The target is ribose 5-phosphate isomerase A from Hypocreomycetidae.

Target sequence: MPCFIYINGYPGIGKLTIAKELQQLLPDSKIYHNHLLIDPIDALVERSSPGYHEMRTGLRRYVLNEIAMSEYTKDKTWIFTDAREACAAGEMGAKDYEAAARKRGVSFISIVLECEIEENIRRAINPARAAKIGAKLTDETILRPILENETIYRFGNETELVLDIMKLSSKEAALRIKEHVDRLAACP

Starting minibinder: MTKEEQLAKLERVADMLMNGEISMMWLKAGFQQIWDAAPPEYFEDLLKLFQEKYAEYRAQKARKAQ

All structures and binding outcomes described here are computed predictions, and none has been measured.

Is the binder change Q32→F an upgrade over the starting design?

Prediction: No, it's a large downgrade. Q32, in the binder's second helix, rests against the target's R129. With phenylalanine there, the binder can't be placed reliably on the target. Losing a polar side chain beside a charged residue may matter, but there are no trustworthy new contacts to show why.

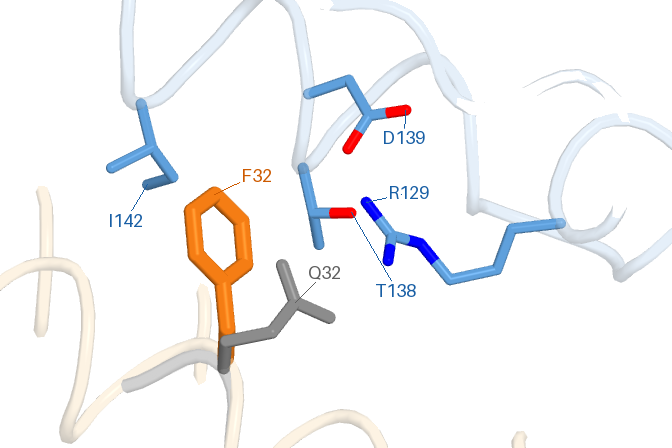
Q32→F laid onto the earlier pose, with the old side chain in gray, the new one in orange and target residues R129, T138, D139 and I142 in blue. These views use one predicted model apiece and draw its polar contacts as dashes; some don't hold up in repeat predictions, and the text doesn't count them.

If the binder takes E21→D, does binding suffer?

Prediction: Yes, binding is expected to suffer. E21 sits in a loop and only grazes the target's H53 and A89. Aspartate keeps the charge and is just one carbon shorter, yet the variant has no dependable bound structure. Such faint contacts don't explain the loss.

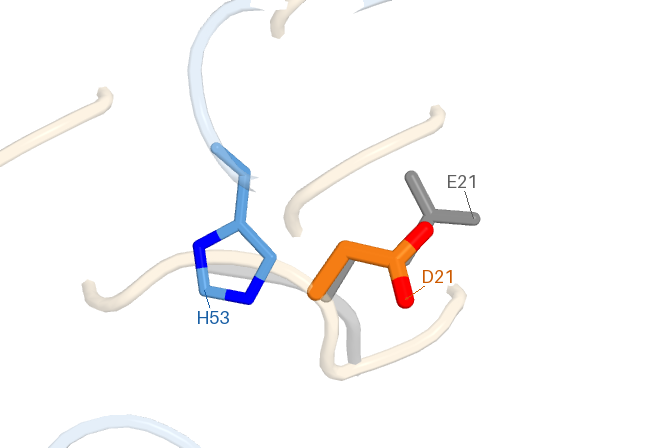
E21→D beside the target's H53.

Is there any binding benefit from Q32→W?

Prediction: None, it's a serious liability. Tryptophan puts a bulky double ring where the binder's glutamine meets target R129, and as with phenylalanine, no convincing complex emerges. The ring may be hard to accommodate in this version of the interface. The starting sequence remains the working design.

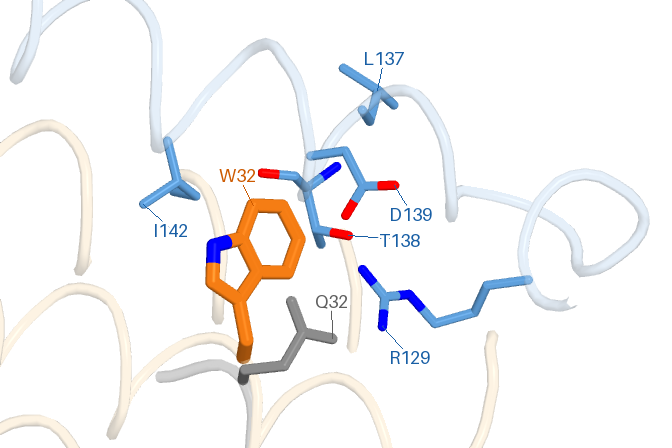
Q32→W laid onto the earlier pose, with target residues R129, L137, T138, D139 and I142.

What's the binding outcome of W35→Q?

Prediction: A large improvement. In the binder's second helix, W35 lies against target G134 and T138. Glutamine instead makes hydrogen bonds to R129 and T138, plus a backbone hydrogen bond to K132. Its neighbors join in: binder Q32 hydrogen-bonds to target D139, while binder D36 gains a salt bridge with R129 and a backbone hydrogen bond to K132. This patch seems to prefer polar partners to a broad aromatic surface. The change enters the working design.

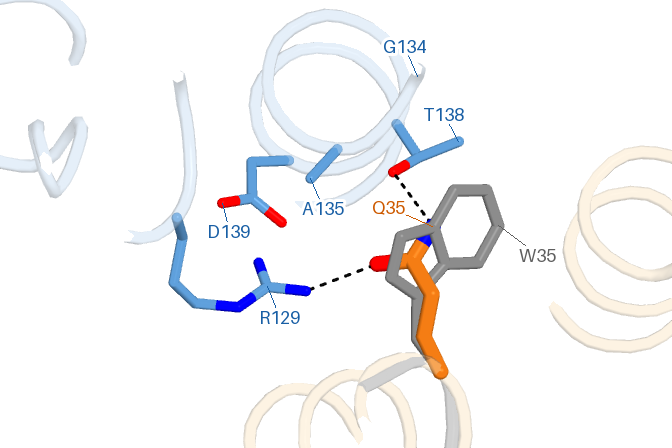
W35→Q among target residues R129, G134, A135, T138 and D139.

Is W26→D an upgrade over the working design?

Prediction: Yes, it's an upgrade. W26, early in the second helix, touches the target's Y52, H53 and R56. Aspartate keeps only the H53 contact, but binder I22 now also meets H53, and binder D36 forms a salt bridge with target K132. A small acid may settle more easily near these basic target residues, though it makes no salt bridge itself. This change is carried forward too.

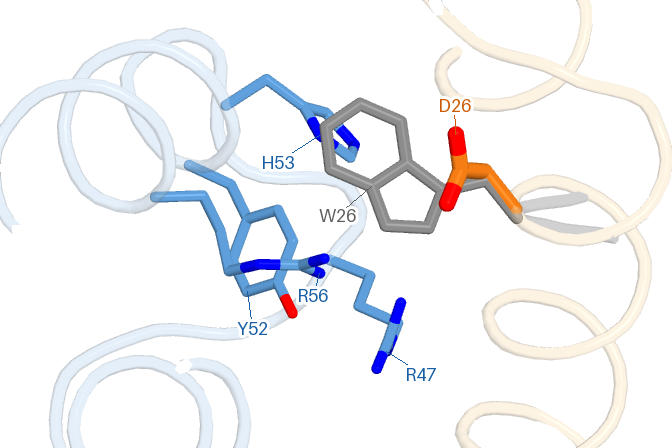
W26→D with target residues R47, Y52, H53 and R56.

Would Q35→R hurt binding?

Prediction: No, it holds steady. The binder's glutamine hydrogen-bonds to target R129 and T138. Arginine keeps the T138 bond, adds one to the backbone of A135 and forms a salt bridge with D139. However, it also brings positive charge close to R129, and binder D36 loses its bridge to target K132. The gains and costs plausibly cancel, and Q35 stays.

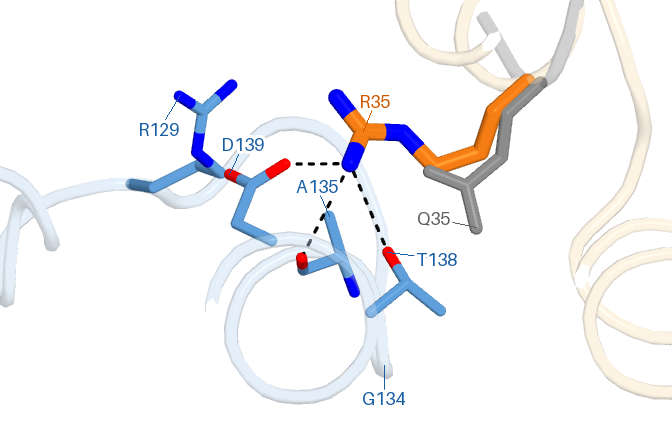
Q35→R near target residues R129, A135, T138 and D139.

Does K28→A bring any binding benefit?

Prediction: No benefit, no harm. From the second helix, K28 lies across the target's hydrophobic I142, L143 and I146. Alanine hardly reaches the two isoleucines, and binder Y54 loses a hydrogen bond to target N149. Lysine's packing may be worth little overall, perhaps because holding a charge near a greasy surface has its own cost. The working design keeps K28.

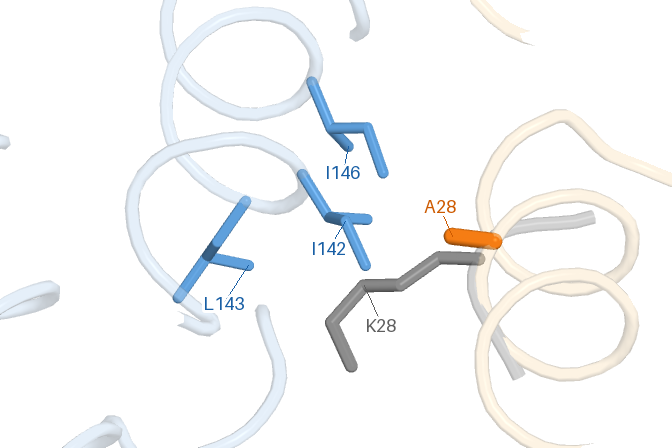
K28→A facing target residues I142, L143 and I146.

What happens to binding with D36→Y?

Prediction: No meaningful shift. D36, also in the second helix, forms salt bridges with target R129 and K132. Tyrosine gives up both but retains the backbone hydrogen bond to K132, while binder Q32 picks up contact with target I142. Salt bridges often add little where water competes for the charges, which may apply here. The change is set aside.

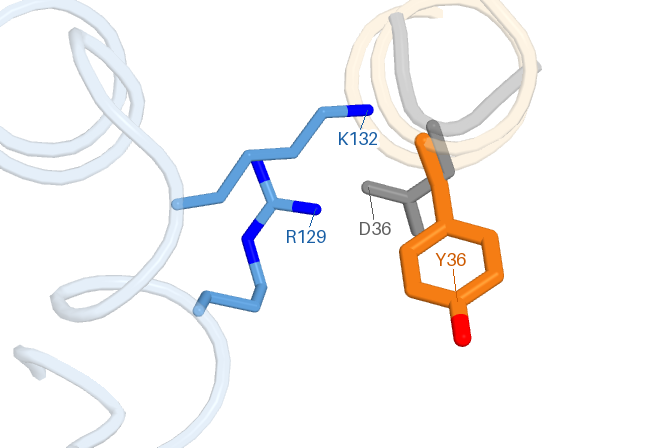
D36→Y beside the target's R129 and K132.

Does Q33→S upgrade the working design?

Prediction: No, it's a sideways move. Q33 reaches from the second helix to lean on target R47 and hydrogen-bond to its backbone. The shorter serine only brushes R47, while binder Q32 gains contact with target I142. Either the lost bond matters little or the new packing offsets it. Q33 is retained.

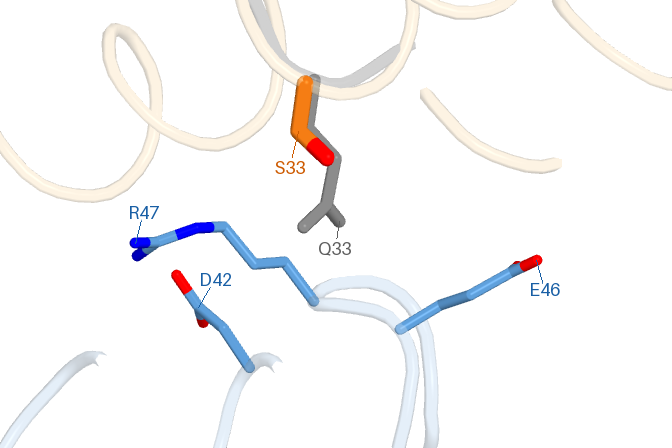
Q33→S with target residues D42, E46 and R47.

If the step is Q32→Y, does binding suffer?

Prediction: No, it stays about level. Binder Q32 now both touches target R129 and hydrogen-bonds to D139. Tyrosine rests against both without that bond. Elsewhere, binder L47 gains contact with target I142, while binder Q35 loses its bond to T138 and binder F43 leaves G134.

So a ring can fit at position 32. Tyrosine's hydroxyl may help, but phenylalanine and tryptophan were tried before positions 26 and 35 changed, so the surroundings could equally explain the difference. Glutamine stays.

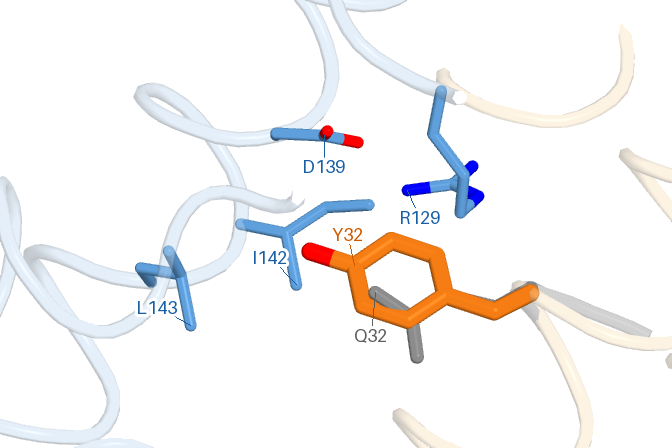
Q32→Y among target residues R129, D139, I142 and L143.

Is anything gained from M24→H?

Prediction: No, it's a liability for binding. At the start of the second helix, M24 makes a backbone hydrogen bond to target E85 and sits against I146 and E150. Histidine touches all of these and C87, but the backbone bond disappears. Binder S23 gains a bond to E85 and binder M25 shifts toward target L143 and I146, while binder K28 loses I146. A rigid, polar ring may keep this end of the helix from seating well. The change is dropped.

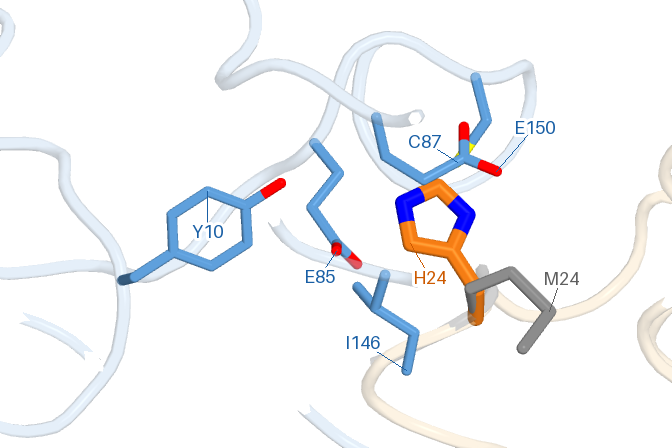
M24→H with target residues Y10, E85, C87, I146 and E150.

How does binding fare with Y57→M?

Prediction: A large reduction. Y57, in the binder's third helix, only skims target C87 and E150, yet methionine leaves the bound arrangement uncertain. The contacts don't account for so big an effect, although the ring might support the binder's own shape. Y57 remains.

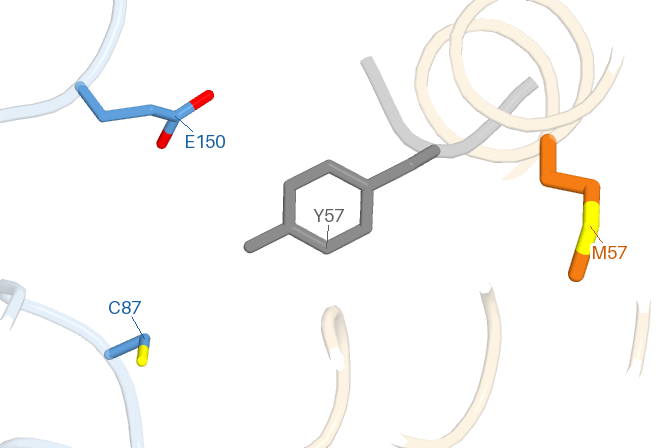
Y57→M laid onto the earlier pose, with the target's C87 and E150.

Is K9→H an upgrade for binding?

Prediction: No, it's an even trade. K9, in the first helix, forms a salt bridge with target E46 and touches S48. Histidine hydrogen-bonds to both, so one polar interaction appears to stand in for another. Farther away, binder D26 loses contact with target H53, and binder D36 loses its bridge to K132. The working design keeps its lysine.

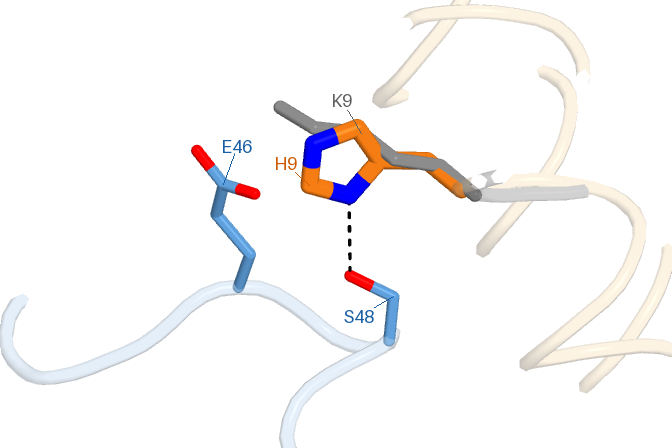
K9→H beside target residues E46 and S48.

Would binding suffer with M24→A?

Prediction: No, modelled binding improves. Alanine preserves methionine's backbone hydrogen bond to target E85 and its contacts with I146 and E150. Binder M25 trades target A83 for L143 and I146, and binder Y54 gains I146 while losing its bond to N149.

Histidine produces a similar shift in M25, so that shift alone is unlikely to be the explanation. Alanine's advantage may be that it lets its neighbors close in on the hydrophobic surface with the backbone bond intact. It joins the working design.

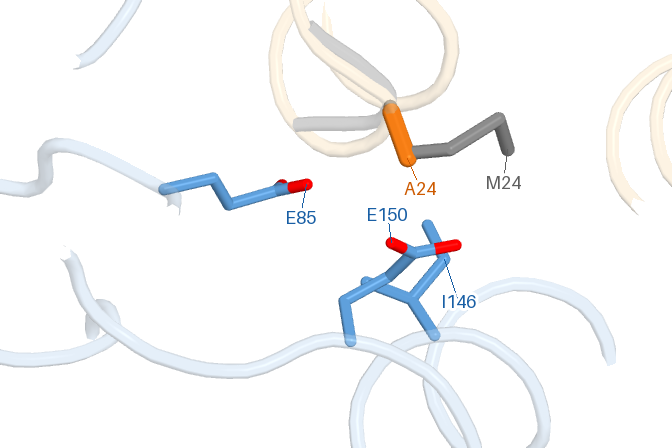
M24→A with target residues E85, I146 and E150.

Does binding benefit from S23→Y?

Prediction: It neither gains nor loses. S23, in the loop before the second helix, touches target E85. Tyrosine spreads over A83, R84, E85, C87, A89 and G90 and hydrogen-bonds to the backbone of A83. Binder D26 also gains salt bridges with target R47 and R56, while binder M25 loses its packing against E85. The contacts don't explain why this wider footprint brings no advantage. Serine stays.

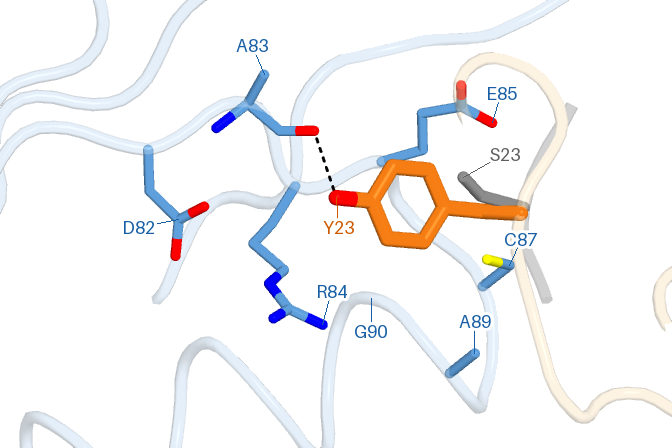
S23→Y among target residues A83, R84, E85, C87, A89 and G90.

The best design in the series combines M24→A, W26→D and W35→Q. It has a confidently modelled interface and is predicted to bind far better than the starting design.

Final sequence: MTKEEQLAKLERVADMLMNGEISAMDLKAGFQQIQDAAPPEYFEDLLKLFQEKYAEYRAQKARKAQ

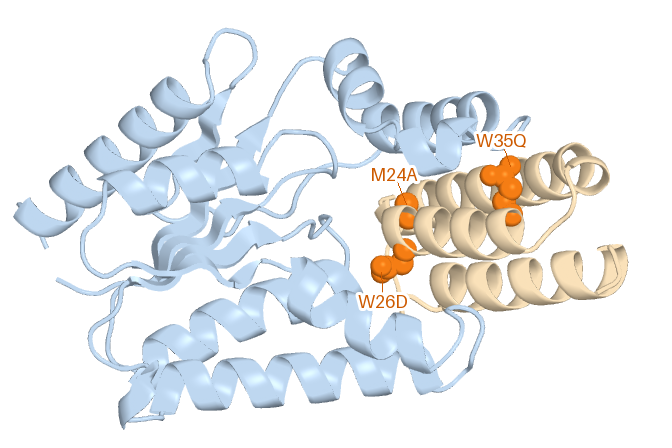
The whole final complex, with the target in pale blue, the binder in pale orange and the side chains that differ from the start as orange spheres.

The predictions favor a binder whose second helix pairs a hydrophobic middle with polar edges. Binder M25, F31, F50 and Y54 cover the target's I142, L143 and I146, while binder A24 and M25 make backbone hydrogen bonds to target E85. On the flanks, binder R58 and K61 pair with target E150, and binder K9 with E46. Of these positions, only 9 and 24 were varied, so the others' roles rest on the modelled structure alone.

The clearest preference is for a flexible hydrogen-bonding side chain at binder position 35, where glutamine or arginine can reach target T138. Position 24 favors a small alanine that preserves the backbone bond, and position 26 favors aspartate over tryptophan. Glutamine suits position 32, beside target R129 and D139, with tyrosine tolerated once Q35 and D26 are present. Binder positions 9, 23, 28, 33 and 36 each accept the alternative tried, without gain.

The predictions argue against tryptophan at binder positions 26 and 35, histidine at 24 and, at least in the starting sequence, phenylalanine or tryptophan at 32. They also favor leaving the binder's E21 and Y57 alone, however lightly those residues seem to touch the target.